# Tuning a helical minibinder against GreA, swap by swap

The target is transcription elongation factor GreA from the Microgenomates group, and the sequence used may be just one domain of it. The binding site combines strand and loop residues with the edges of nearby helices.

Target sequence: MKKVQLTNEGLKKLEKELVELTDGKRAKAIQRLHNARAMGDLSENSEYSAAKEDLAFIEGRIQEIEELLKNVEVIQNNNQSNKITLGSRLTVEANKIQDNLQIVGEYEADPLNKKLSAKSPIGSALLGKKVGDIIEVAVPAGKIKYKILEIK

Starting minibinder, 63 residues: DEEVLRLLKELAGLPRGSITLKEIYEKYKIVMEMVEKIKDEEDRDLLAPLAHLVFDHLYDINQ

Structure prediction before any mutation:
């Protein structure tokens, strides 16, 4: 079974999410399902079905996180600037605008804070690239070029 | 502008598996049209890259 690579921050985030799911959200979802079943005909198909789906999603997410935590390998952020790897911080230029990004694991993604999943279109195209390289990423409206200016 | 940023924050917070590829395409078109209508060039230059990062994330969580 292949290890899942995470930064230390990513591991802590998953552990926090697991606690929130197991200690709070699952119990509330079970109560929602119980309440929906008790409400009678007006909510019978739609609210009950929604409550079942919500609980199934929560339980599936719990299982997913538990499996990830069994197979995690924590990668410390490496300051080597030779090639972009998981955990790398970099500066890119797109449309003459410089932006600072960090490549993170898929469960660590936070695009508002410039953390891109290594499995996302942009993140995957950046992996293994060096300063001076240019990548193109397809979007619905065309293509976007990212030039790698610096790896820190 | 503030409305674009609020929508991007909402989209960035979506749970994995909560959005379909069709919905991502539709939201992308709406957001980018809103960004294009922003009069302030500096605001457009800040929000367009951010929007692309958010949609890159949505594509990942769809899978």
């Amino acid at each position: 079974m292949k290890k899942v690579q995470l930064t230390n921050e990513g591991l802590k985030k998953l552990e926090k999410e697991l606690v929130e799911l197991t200690d709070g959200k699952r119990a509330k979802a079970i109560q929602r399902l119980h309440n929906a079943r008790a409400m009678g005909d007006l909510s019978e198909n739609s609210e009950y079905s929604a409550a079942k789906e919500d609980l199934a999603f929560i339980e599936g997410r719990i299982q997913e996180i538990e499996e990830l935590l069994k197979n995690v390998e924590v990668i410390q952020n490496n300051n080597q600037s030779n090639k972009i790897t998981l955990g790398s911080r970099l500066t890119v230029e797109a449309n003459k605008i410089q932006d600072n990004l960090q490549i993170v694991g898929e469960y660590e993604a936070d695009p508002l804070n410039k953390k891109l999943s290594a499995k996302s279109p942009i993140g995957s195209a950046l992996l293994g690239k060096k300063v001076g390289d240019i990548i193109e990423v397809a979007v619905p409206a065309g293509k976007i070029k990212y030039k790698i200016l610096e790896i820190k | 502008d503030e409305e674009v940023l609020r929508l991007l924050k909402e989209l960035a917070g979506l749970p994995r598996g909560s959005i379909t590829l069709k919905e991502i395409y539709e939201k992308y078109k709406i957001v980018m049209e809103m960004v294009e209508k922003i009069k302030d060039e500096e605001d457009r230059d800040l929000l367009a890259p951010l929007a692309h990062l958010v949609f890159d994330h949505l594509y990942d969580i769809n899978q």

The binder's third helix runs across the site, from target I97, past L101, K114 and L116, to S117, S120, P121 and I122. Its first helix meets target L112, and its second rests against the target loop at P140 and A141.

All structures here are computational predictions, and every effect is calculated from the modelled interface rather than measured. Each variant is compared with its parent, the best design up to that point. Swaps always refer to binder residues.

## 1. D56T

D56T scores far below the parent. In helix 3, D56 hydrogen-bonds to target S120 and the backbone of I122 while resting against P121 and I122. With threonine, the binder cannot be placed reliably on the target. The branched, uncharged side chain probably cannot reproduce the carboxylate's hydrogen bonding.

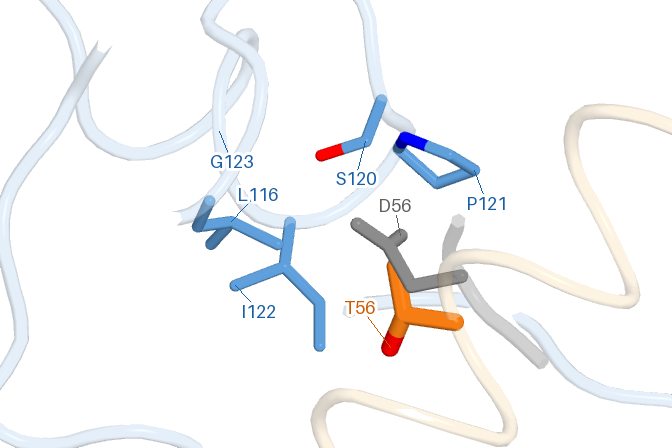
D56T beside target S120, P121 and I122, with the old side chain in gray, the new one in orange and target residues in blue. The close-ups each come from a single predicted structure, whose polar contacts are dashed; the text goes by what most predictions agree on, which may be fewer bonds.

## 2. D45F

D45F leaves the prediction essentially unchanged. Aspartate and phenylalanine both lie against target I97 from this helix 3 position, and the large nonpolar ring finds no additional partner.

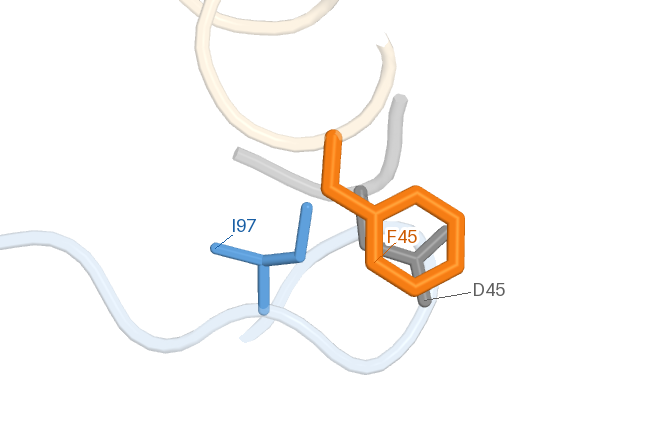
D45F next to target I97.

## 3. R16D/D60N

R16D/D60N scores level with the parent. Binder loop residue 16 loses its hydrogen bond to the backbone of target E106. In helix 3, residue 60 loses its hydrogen bond to target S117 but still touches S120. Neither bond appears essential, perhaps because water can replace it.

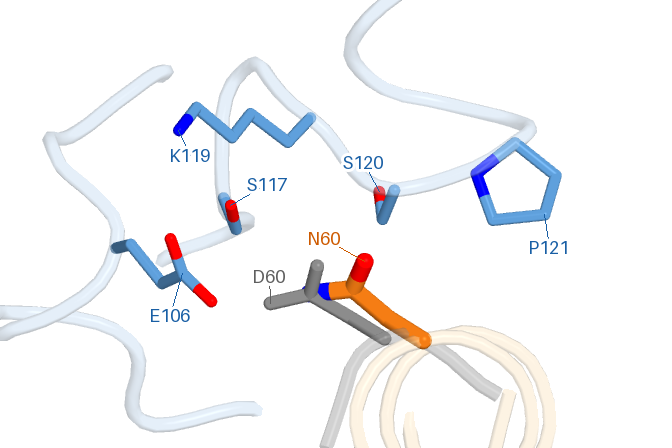
D60N near target S117, K119 and S120.

## 4. L53I/D60M

The predicted effect of L53I/D60M is neutral. Isoleucine keeps leucine's contacts with target L101, K114 and L116 and adds P111, which binder V54 stops touching. Methionine trades the S117 hydrogen bond for packing along target S117, K119 and S120, and binder L50 reaches target K114. The contacts shift without a net gain.

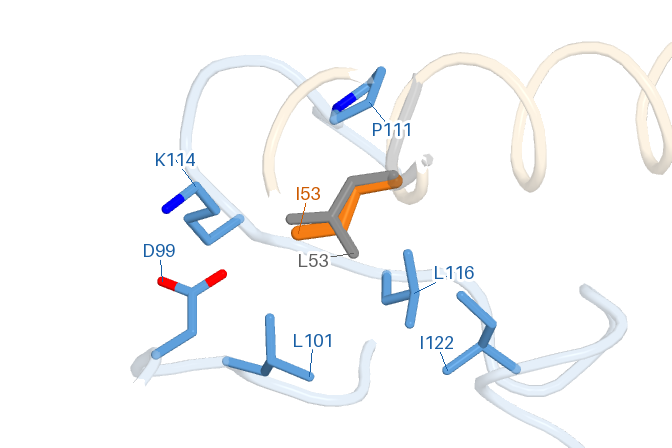
L53I among target L101, P111, K114 and L116.

## 5. D45N

D45N is neither favored nor disfavored by the calculation. The amide sits against target I97 as the acid does. Together with D45F, this suggests that the charge at position 45 matters little.

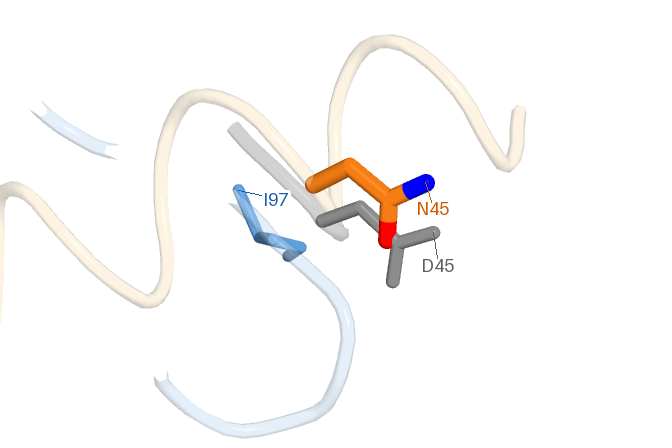
D45N beside target I97.

## 6. Y28H

With Y28H, the design scores about the same. In helix 2, tyrosine covers target P140 and A141, whereas the smaller histidine meets V139 and A141. Binder D45 gains a hydrogen bond to target N95 and binder Y59 reaches target P140, but this rearrangement brings no advantage.

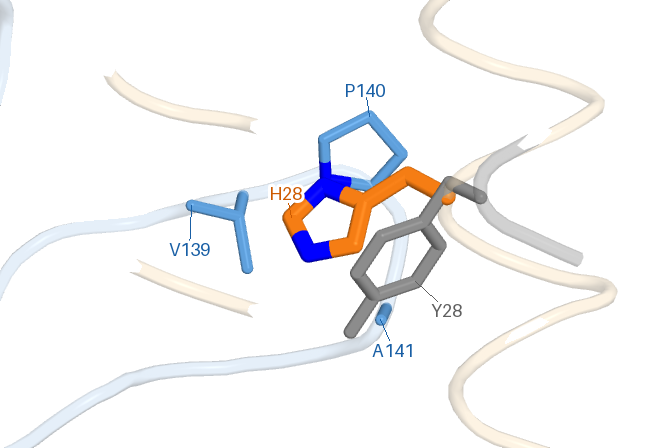
Y28H facing target V139, P140 and A141.

## 7. K9Y

K9Y makes no appreciable difference to the prediction. From helix 1, either side chain leans on target L112, so lysine's hydrocarbon stem seems to serve as well as a ring. Binder Y59 again picks up target P140. The starting design remains the parent.

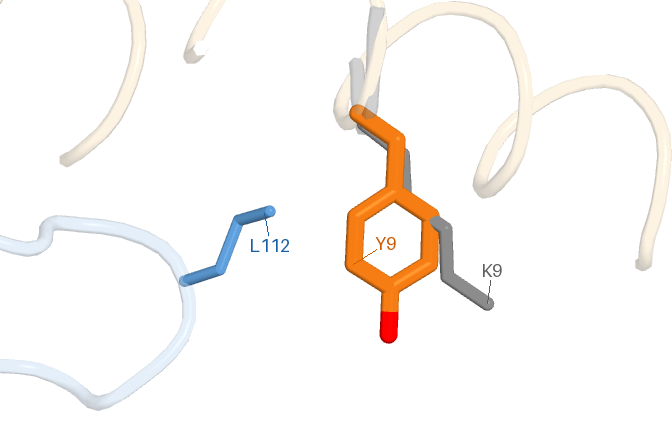
K9Y against target L112.

## 8. P49N

P49N scores above the parent and is carried forward. The proline in helix 3 only grazes target I97 and D99. Asparagine settles against A94 and N95, hydrogen-bonding to N95 and the backbone of A94. Binder L46 takes over from D45 on target I97, and binder H52 reaches target V139. The new hydrogen bonds probably help, as may removing a proline from a helix.

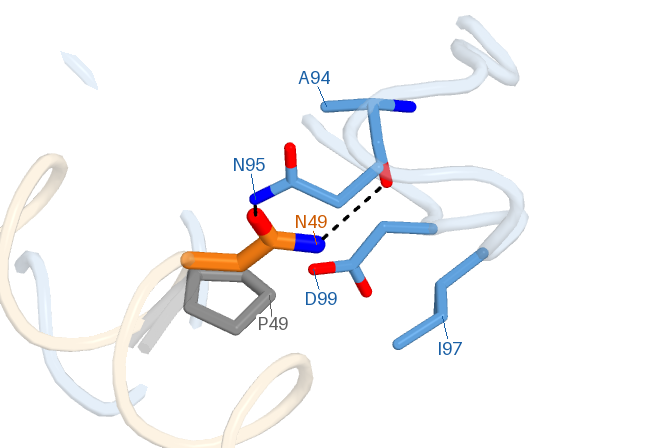
P49N with target A94, N95, I97 and D99.

## 9. L8W/L50S

The predicted effect of L8W/L50S is negative. Residue 8 in helix 1 only brushes target L112, even as tryptophan. In helix 3, serine gives up leucine's packing against L112 and scarcely reaches K114, while binder K9 also leaves L112. Lost nonpolar cover on that leucine is a plausible cause, though the swaps are not tested separately.

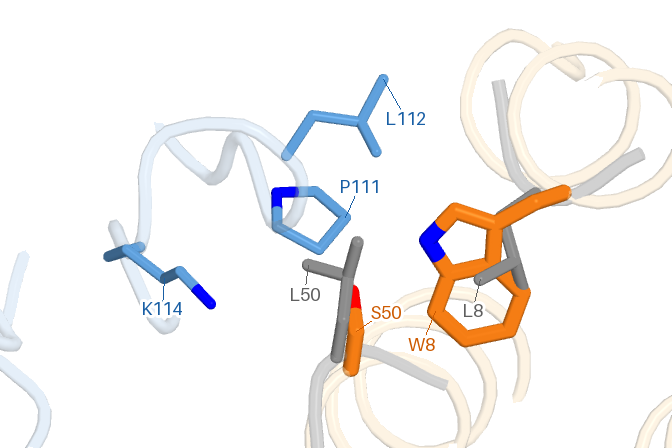
L8W/L50S around target P111, L112 and K114.

## 10. R16P/V54K

R16P/V54K is strongly disfavored by the calculation. In the parent, R16 only skims target E106 and Y107, while V54 in helix 3 sits against P111. The variant yields no dependable bound structure. A long, charged lysine may suit that nonpolar spot poorly, or proline may distort the binder's loop.

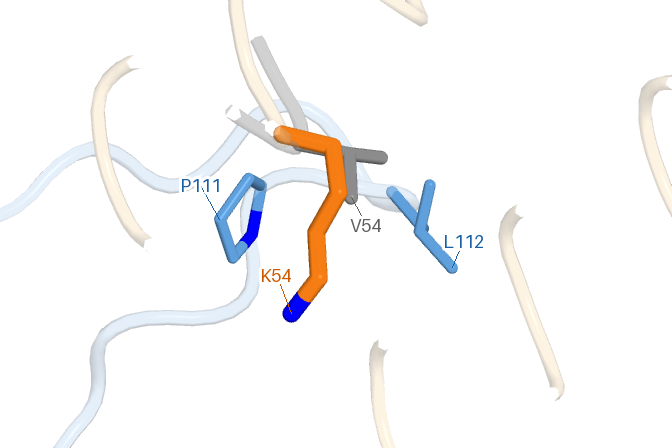
V54K near target P111 and L112.

## 11. N49K

N49K is expected to be a weaker binder than the parent. Lysine lies against target I97 and D99, giving up the hydrogen bonds to A94 and N95, and binder L53 loses target K114. Placing a positive charge near D99 apparently does not make up for the amide's hydrogen bonding. Since lysine suits helices well, the P49N gain probably reflects more than proline removal.

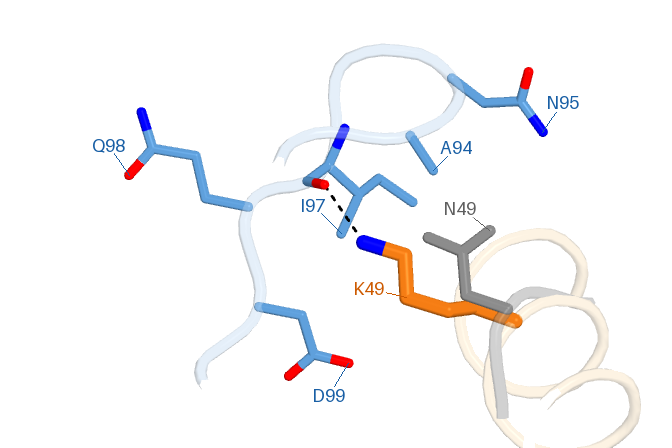
N49K with target A94, N95, I97 and D99.

## 12. V54L/D56Q

V54L/D56Q scores below the parent. Leucine, though larger than valine, hardly meets target P111. Glutamine keeps the hydrogen bond to the I122 backbone and reaches V137, but loses the bond to S120. Nearby, binder Y59 leaves target P121, and binder D60 loses its bond to target S117. The longer glutamine may displace this end of the helix, although V54L could also contribute.

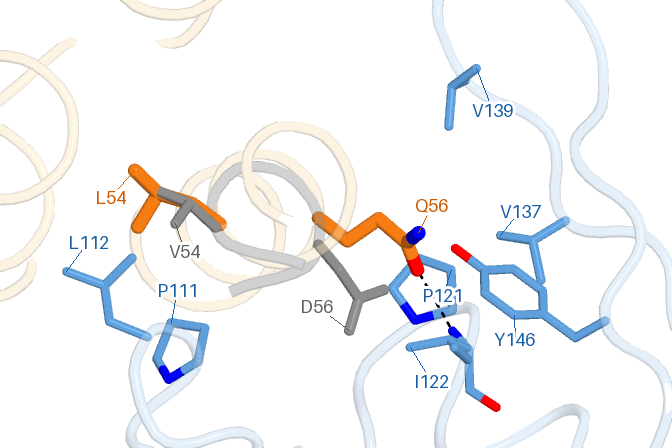
V54L/D56Q with target P111, P121, I122 and V137.

## 13. A48S

The calculation is indifferent to A48S. Both side chains at this helix 3 position make only glancing contact with target N95, and the added hydroxyl forms no hydrogen bond to the target.

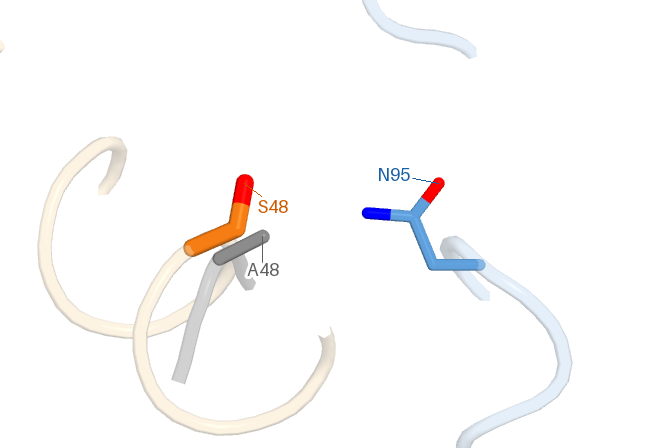
A48S near target N95.

## 14. L46H/L50P

The calculation disfavors L46H/L50P. Histidine preserves the contact with target I97, but proline abandons L112 and has no steady partner. Binder V54 reaches target L112, while binder H52 loses target V139. Lost leucine packing and a proline within helix 3 are both plausible costs, though a cost from L46H cannot be excluded.

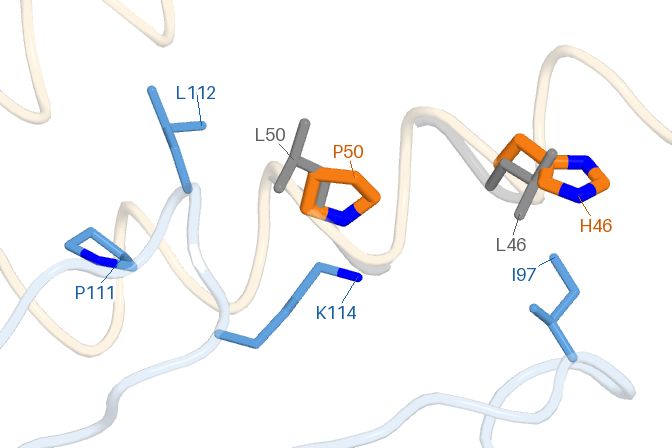
L46H/L50P with target I97, P111, L112 and K114.

## 15. I24V/L46R

The predicted effect of I24V/L46R is positive, and both swaps join P49N in the parent. Residue 24 in helix 2 has no lasting target contact before or after. Arginine rests on target I97 as leucine does, presumably through its hydrocarbon stem, and binder H52 loses target V139. The contacts do not explain the gain, and neither swap can be credited alone.

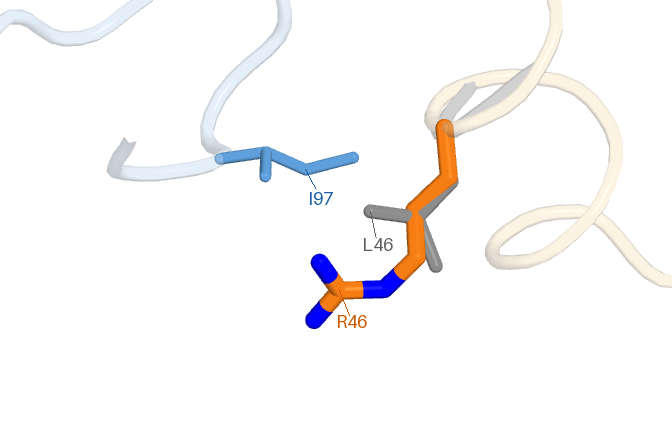
L46R against target I97.

## 16. Y28A

Y28A is favored by the calculation and is kept. Tyrosine spans target V139, P140 and A141, whereas alanine touches only P140. Its neighbors fill in: binder V24 meets target P140, M32 meets A141, and H52 regains V139, although binder N49 loses its packing against target N95. Removing the ring may let the target loop nestle closer, which histidine, still a ring, might not allow.

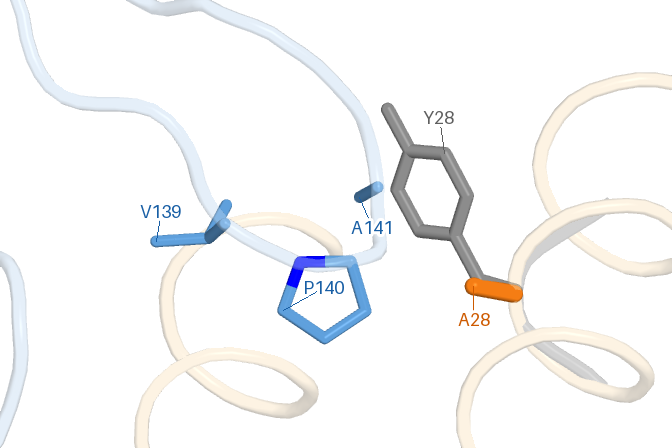
Y28A facing target V139, P140 and A141.

## The resulting design

The best design carries I24V/Y28A/L46R/P49N. It scores far above the start, and its interface is predicted with confidence.

Final sequence: DEEVLRLLKELAGLPRGSITLKEVYEKAKIVMEMVEKIKDEEDRDRLANLAHLVFDHLYDINQ

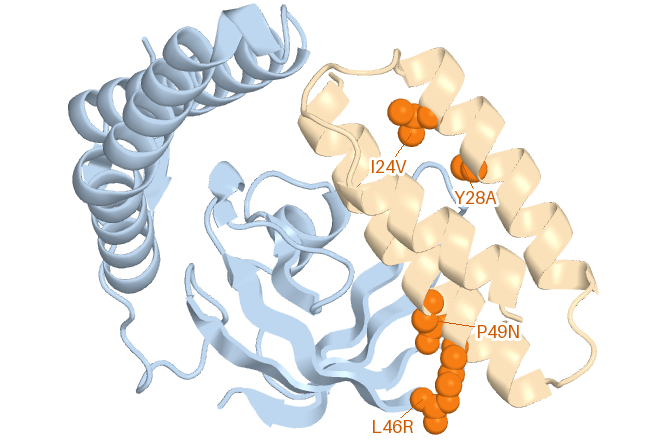
The whole final complex, with the target in pale blue, the binder in pale orange and side chains that differ from the start as orange spheres.

## What GreA wants from a binder

The predictions favor a third helix with short polar side chains flanking a nonpolar middle. Asparagine at 49 hydrogen-bonds to target A94 and N95, and aspartate at 56 to target S120 and the I122 backbone. Between them, binder L50, L53 and V54 cover target P111, L112, K114 and L116. Opposite the target's P140 loop, the calculation prefers a small residue at 28, with binder V24, Y25, M32, H52, F55 and Y59 sharing the packing.

Positions 9, 45 and 48 tolerate the swaps tried, as do 53 and 60 within paired swaps. Arginine at 46 is favored together with valine at 24.

The predictions argue against threonine at 56 and lysine at 49. With less certainty, because the evidence comes from paired swaps, they also discourage serine or proline at 50, lysine or leucine at 54, and glutamine at 56.